# Fitting a nanobody to the loops of a DUF192 protein

How can a binder cover oily side chains when they lie among lysines and polar backbone groups? Burying nonpolar surface usually pays, but burying a charge or an unpaired hydrogen-bonding group carries a cost. A site formed by loops on a DUF192 domain-containing protein from Clostridia poses this problem for a 126-residue nanobody.

Target sequence: MKVTNLANGKTVAEKVSVAKSFLKRAKGLLFSPPLKENRGLWIEPCNAVHTFFMSYDIDVIFLSENCEVLHIIESMKPWKISKIVPESKAVLELPAGTAKRIPINIGDRFRLLSEDEQTN

Starting nanobody: QVQLQESGGGLVQAGGSLRLSCAASGGISNFQFMAWFRQAPGKAREFAAGIISIGGYTDYEDSVKGRFTISRDNAKNTMYLQMNSLKPEDTAVYYCAAVEGGDLRELRKERAYDYWGKGTQVTVSS

Nothing here is measured in a laboratory: the structures are predicted, and each outcome is a computed judgement of the interface. Each round mutates the parent, meaning the best nanobody so far, and is compared with it. Residues are numbered sequentially along each chain, without an antibody numbering scheme.

## Round 1: N30R/I54V

Problem: Asn30 in CDR1 grazes the target's Ile84, while Ile54 in CDR2 rests against its His50 and Ile81. What happens with arginine and valine in their places?

Solution: The pair ranks higher and becomes the parent. Arg30 still only brushes Ile84, while Val54 keeps both partners and also meets the target's Phe52. The shorter side chain may sit more comfortably in this patch, although neither mutation is tested alone.

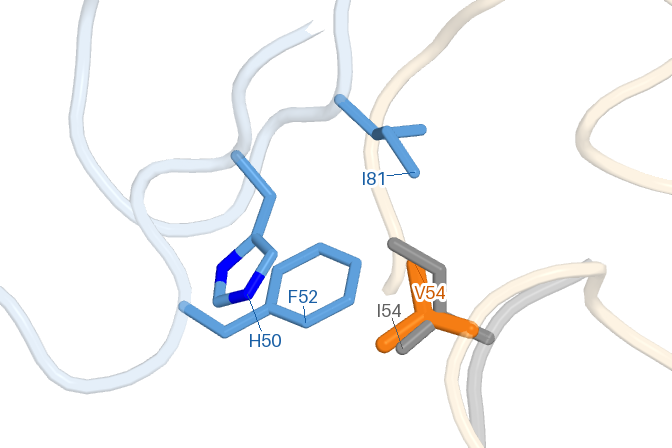
I54V beside target His50, Phe52 and Ile81, with the old side chain gray, the new one orange and target residues blue. Throughout, dashed lines are the polar contacts of just the one model drawn; the discussion ignores those that don't recur across predictions.

## Round 2: S29W

Problem: Ser29 in CDR1 makes only glancing contact with the target's Ile84. How does tryptophan compare?

Solution: The calculation favors it, and Trp29 is carried forward. It lies against both Ile84 and Pro86 of the target. Its broad indole ring probably covers nonpolar surface that serine is too small to reach.

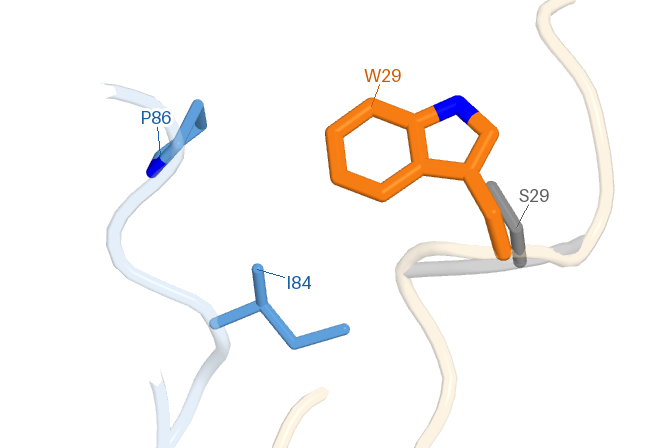
S29W with target Ile84 and Pro86.

## Round 3: I52T/S53G/E100N

Problem: In CDR2, Ile52 leans on the target's Phe52 and Ser53 skims its Ile81. Glu100 in CDR3 lightly touches target Ser82 and Lys83. What do threonine, glycine and asparagine do here?

Solution: The variant ranks far lower, and the parent stays. The model cannot place it reliably, so no new contacts can be read. Less nonpolar cover for Phe52, a looser CDR2 or the loss of an acid near Lys83 could each contribute.

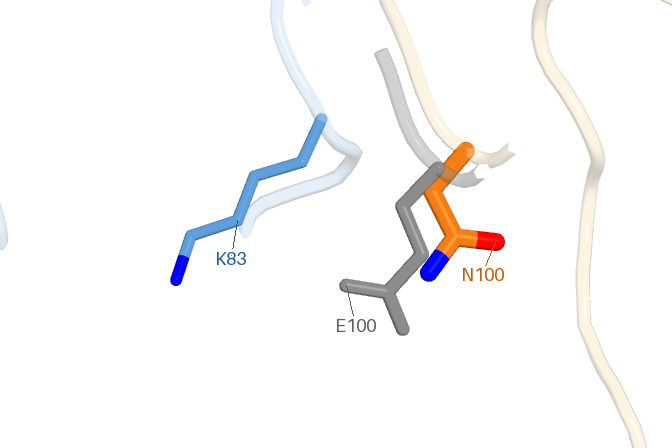
E100N near target Lys83.

## Round 4: K109Y

Problem: Lys109 in CDR3 has no lasting contact with the target. Does tyrosine change the picture?

Solution: The ranking is essentially unchanged, and the mutation is not kept. Tyr109 finds no steady partner either, which suggests that this position lies outside the interface.

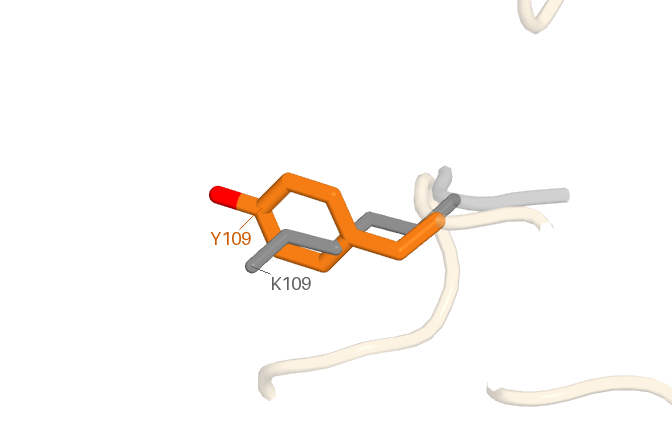
K109Y, with no target residue close enough to draw.

## Round 5: L104F

Problem: Leu104 in CDR3 nestles against the target's Phe52 and Trp79, and forms a backbone-to-backbone hydrogen bond with Trp79. How does phenylalanine fare?

Solution: It is disfavored by the calculation, so leucine remains. Phe104 preserves those interactions and also reaches target His50, Lys80 and Ile81. The contacts do not explain the drop, and they show that touching more residues need not improve a design.

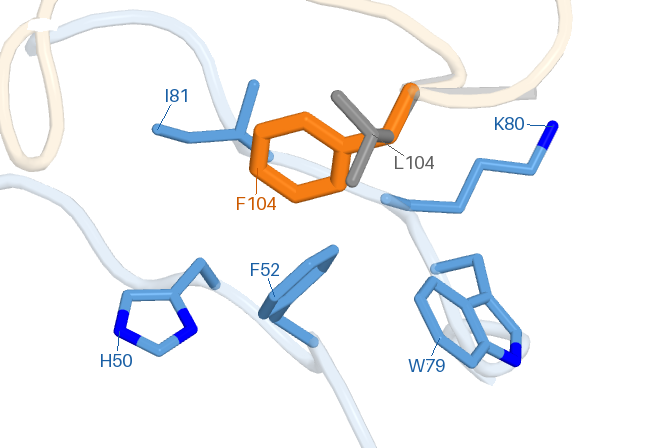
L104F among target His50, Phe52, Trp79, Lys80 and Ile81.

## Round 6: L104F/K109Y

Problem: Leu104 sits against the target's Phe52 and Trp79, while Lys109 has no regular partner. What if both become aromatic?

Solution: This combination ranks below the parent and is set aside. Phe104 keeps the backbone bond and meets target Phe52, Trp79, Lys80 and Ile81, while Tyr109 stays uninvolved. Given the single mutations, the decline probably comes from L104F.

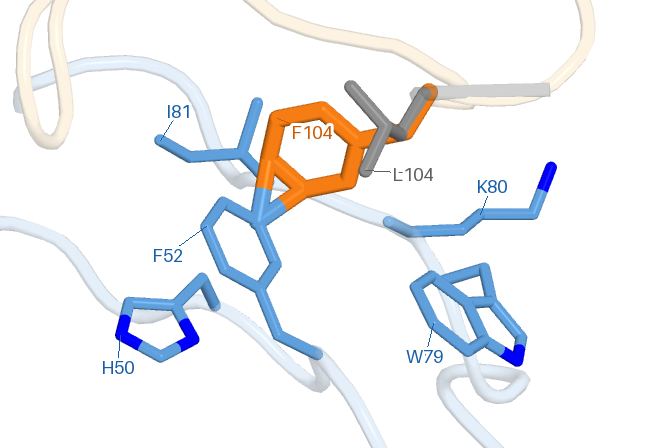
L104F with target His50, Phe52, Trp79, Lys80 and Ile81.

## Round 7: F33P/G102F/R105T

Problem: Phe33 in CDR1 presses on the target's Ile81. In CDR3, Gly102 hydrogen-bonds to Ile81, backbone to backbone, and Arg105 lies along target Trp79. What follows from proline, phenylalanine and threonine at these positions?

Solution: The calculation strongly disfavors the trio, which is dropped. No dependable arrangement of the complex emerges. Proline and threonine may give up cover for Ile81 and Trp79, and a ring at 102 may crowd the paired backbones, but these effects cannot be separated.

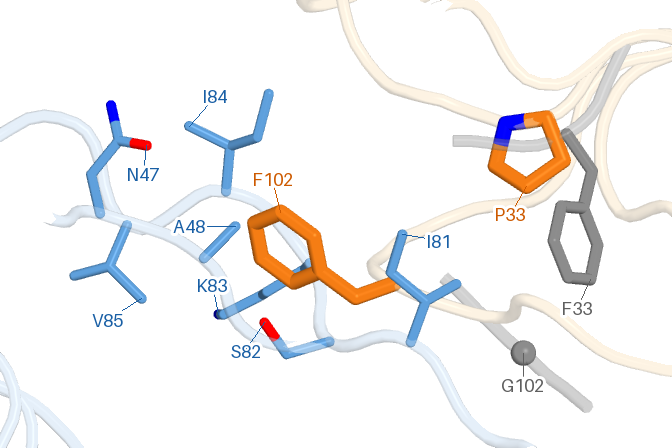
G102F and F33P overlaid on the parent's pose, near target residues including Ala48, Ile81, Ser82 and Ile84.

## Round 8: V54A/G101V

Problem: Val54 contacts the target's His50 and Ile81, and Gly101 in CDR3 brushes its Ile81, Ser82 and Lys83. What comes of shrinking the first and enlarging the second?

Solution: The design falls far below the parent, which is retained, and its position on the target is uncertain. Alanine may be too small to fill the space at 54, or branched valine may restrict a bend that Gly101 allows.

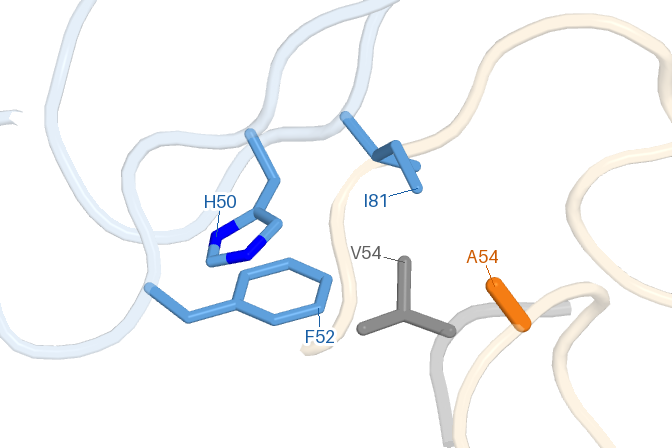
V54A overlaid on the parent's pose, with target His50, Phe52 and Ile81.

## Round 9: G102N/D103G

Problem: Gly102 pairs with the backbone of the target's Ile81, and Asp103 rests against its Lys80. What happens when these neighbors become asparagine and glycine?

Solution: The variant is heavily disfavored and goes no further. With no trustworthy model of the complex, the cause is open. Asparagine may disturb the backbone pairing, while glycine at 103 removes an acid beside Lys80 and could loosen the loop.

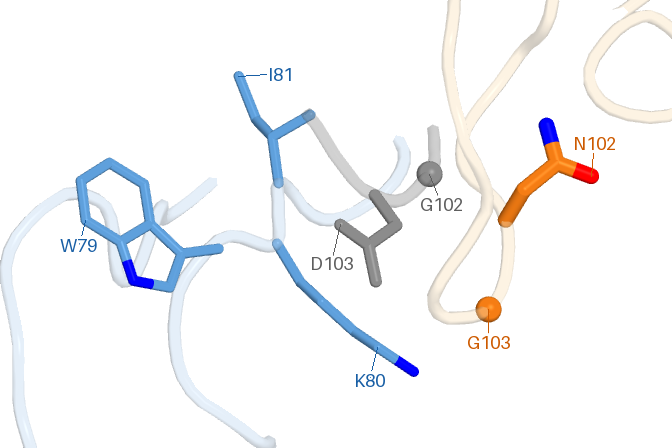
G102N and D103G superimposed on the parent's pose, by target Trp79, Lys80 and Ile81.

## Round 10: G102W/L104F

Problem: Gly102 and Leu104 make backbone hydrogen bonds to the target's Ile81 and Trp79, respectively, and the leucine also touches its Phe52. How do two aromatic replacements compare?

Solution: They rank much lower, with no convincing placement, and the parent stands. L104F alone causes a smaller decline and still docks in the model, so suspicion falls on Trp102 or the combined bulk.

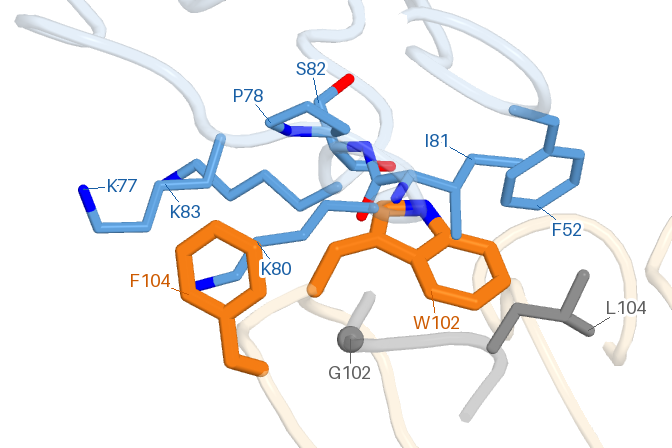
L104F and G102W laid over the parent's pose, with target Phe52, Pro78, Lys80 and Ile81 among the residues drawn.

## Round 11: G102W

Problem: Gly102 meets the target's Ile81 through its backbone. What does tryptophan do here by itself?

Solution: It too ranks far lower and is discarded. This mutation alone is enough to leave the predicted complex unsettled. Glycine probably allows a close approach or backbone shape that side chains hinder, which also fits the variants carrying phenylalanine and asparagine here.

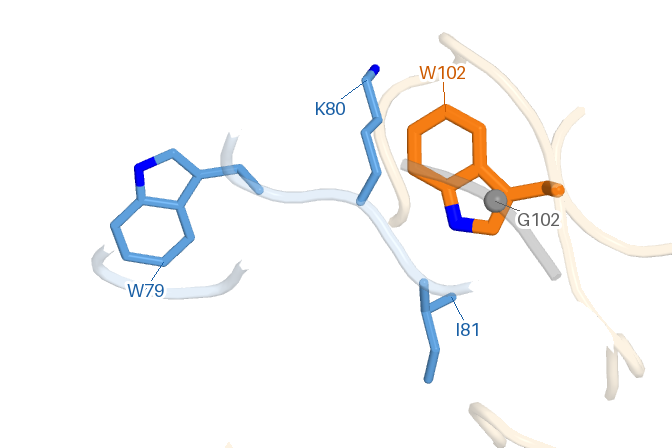
G102W beside target Trp79, Lys80 and Ile81.

## Round 12: L104D

Problem: Leu104 lies against the target's Phe52 and Trp79, next in sequence to its Lys80. What is the effect of aspartate?

Solution: The calculation strongly disfavors it and finds no reliable docking, so the parent is unchanged. Aspartate likely loses the nonpolar contact and brings a water-loving charge against aromatic rings, a cost that the nearby lysine apparently cannot offset.

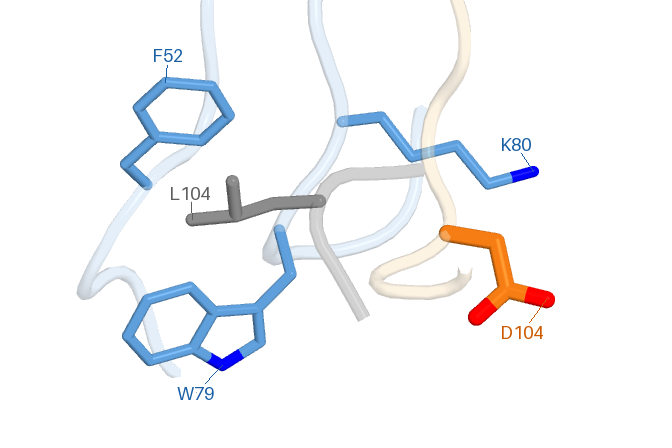
L104D overlaid on the parent's pose, with target Phe52, Trp79 and Lys80.

## Round 13: S53V

Problem: Ser53 in CDR2 just grazes the target's Ile81. How does valine fare in its place?

Solution: It ranks lower, and serine is kept. Val53 makes no persistent contact with the target. So faint a lost contact explains little, but a branched side chain may alter the loop that presents the binder's Ile52 and Val54.

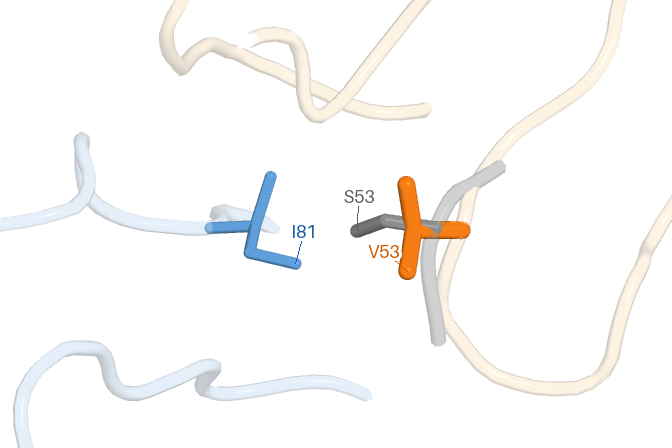
S53V near target Ile81.

## Round 14: L104F/L107R/E110R

Problem: Leu104 engages the target's Phe52 and Trp79, while Leu107 and Glu110, further along CDR3, have no steady partners on the target. What do a phenylalanine and two arginines bring?

Solution: The set is favored by the calculation and becomes the new parent. Phe104 has the same partners and backbone bond as leucine, and neither arginine makes lasting contact with the target, so these contacts do not explain the gain. Because L104F alone ranks lower, one or both arginines appear to matter, perhaps by changing how CDR3 presents the ring.

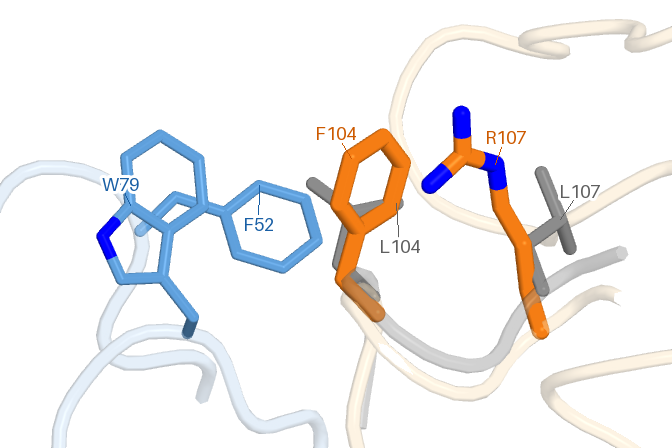
L104F and L107R, with target Phe52 and Trp79.

## Round 15: E100R/G101D/F104M

Problem: Glu100 and Gly101 skim the target's Ser82 and Lys83, with Gly101 also brushing Ile81. Phe104 sits against target Phe52 and Trp79. How do arginine, aspartate and methionine compare?

Solution: The variant ranks far below the parent and is not adopted. Its placement is too uncertain to assign contacts. Arg100 might repel Lys83, Asp101 might strain the loop, and methionine might fit the aromatic patch less well.

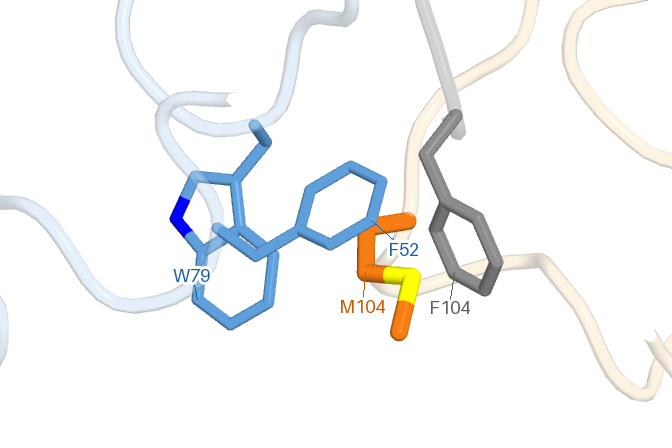
F104M with target Phe52 and Trp79.

## Round 16: D103E/F104M/R105L

Problem: Asp103 touches the target's Lys80, and Phe104 its Phe52 and Trp79. In this parent, Arg105 both lies along Trp79 and hydrogen-bonds to the backbone of target Pro78. What changes with glutamate, methionine and leucine?

Solution: The calculation disfavors the combination, and the parent holds. Glu103 gains a salt bridge to Lys80 and Met104 keeps the phenylalanine's partners, but Leu105 loses steady contact with the target. That loss may outweigh the salt bridge, though no mutation is isolated. Since Met104 still docks here, the larger decline in round 15 probably involves position 100 or 101.

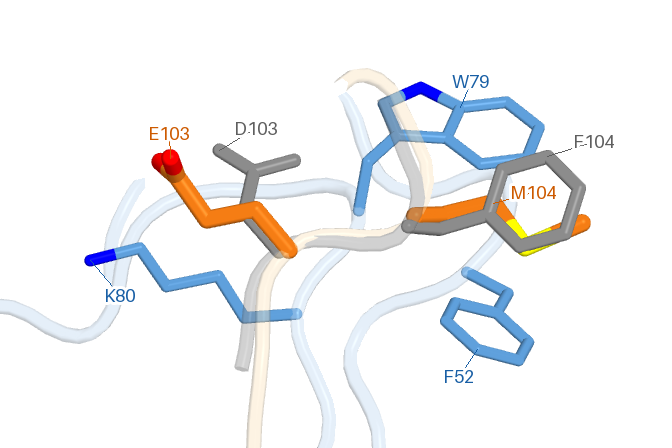
F104M and D103E beside target Phe52, Trp79 and Lys80.

## Round 17: A112G

Problem: Ala112 in CDR3 has no consistent contact with the target. Does removing its methyl group matter?

Solution: The two designs rank about level, and alanine stays. Gly112 also remains out of steady contact, so the interface seems indifferent to this change.

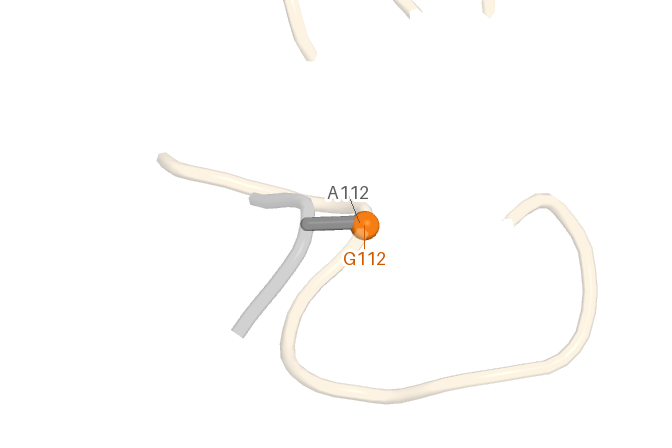
A112G, with no target residue within drawing range.

## What this target wants from a binder

The best design is the one from round 14, carrying S29W/N30R/I54V/L104F/L107R/E110R. It ranks far above the starting nanobody, and its predicted interface is moderately confident.

Final nanobody: QVQLQESGGGLVQAGGSLRLSCAASGGIWRFQFMAWFRQAPGKAREFAAGIISVGGYTDYEDSVKGRFTISRDNAKNTMYLQMNSLKPEDTAVYYCAAVEGGDFRERRKRRAYDYWGKGTQVTVSS

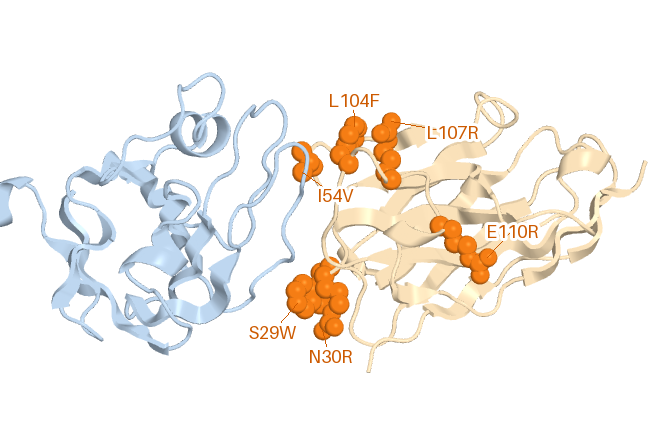
The whole final complex, with the target pale blue, the binder pale orange and side chains that differ from the start as orange spheres.

The predictions favor a CDR3 that pairs its backbone with the target's, from Gly102 to Ile81 and from residue 104 to Trp79. Position 102 is best left as glycine. Position 104 wants a hydrophobic side chain against target Phe52 and Trp79: leucine does better in the earlier setting, and phenylalanine is favored only in company with Arg107 and Arg110. On either side, the best design keeps Asp103 against the target's Lys80 and Arg105 reaching its Trp79 and Pro78 backbone.

Around this core, the models favor nonpolar cover. Trp29 extends it to the target's Ile84 and Pro86, while Gln32 and Phe33 rest on its Ile81, with Gln32 also bonding to the backbone of Ser82. In CDR2, Ile52 meets the target's Phe52, and Val54 fits among its His50, Phe52 and Ile81.

The calculations argue against bulk at 102, aspartate at 104 and valine at 53. Replacing Gly101 also looks risky, though it is only tried alongside other mutations. An extra contact or salt bridge does not guarantee a higher rank, and the mutations tried at 109 and 112 make little difference.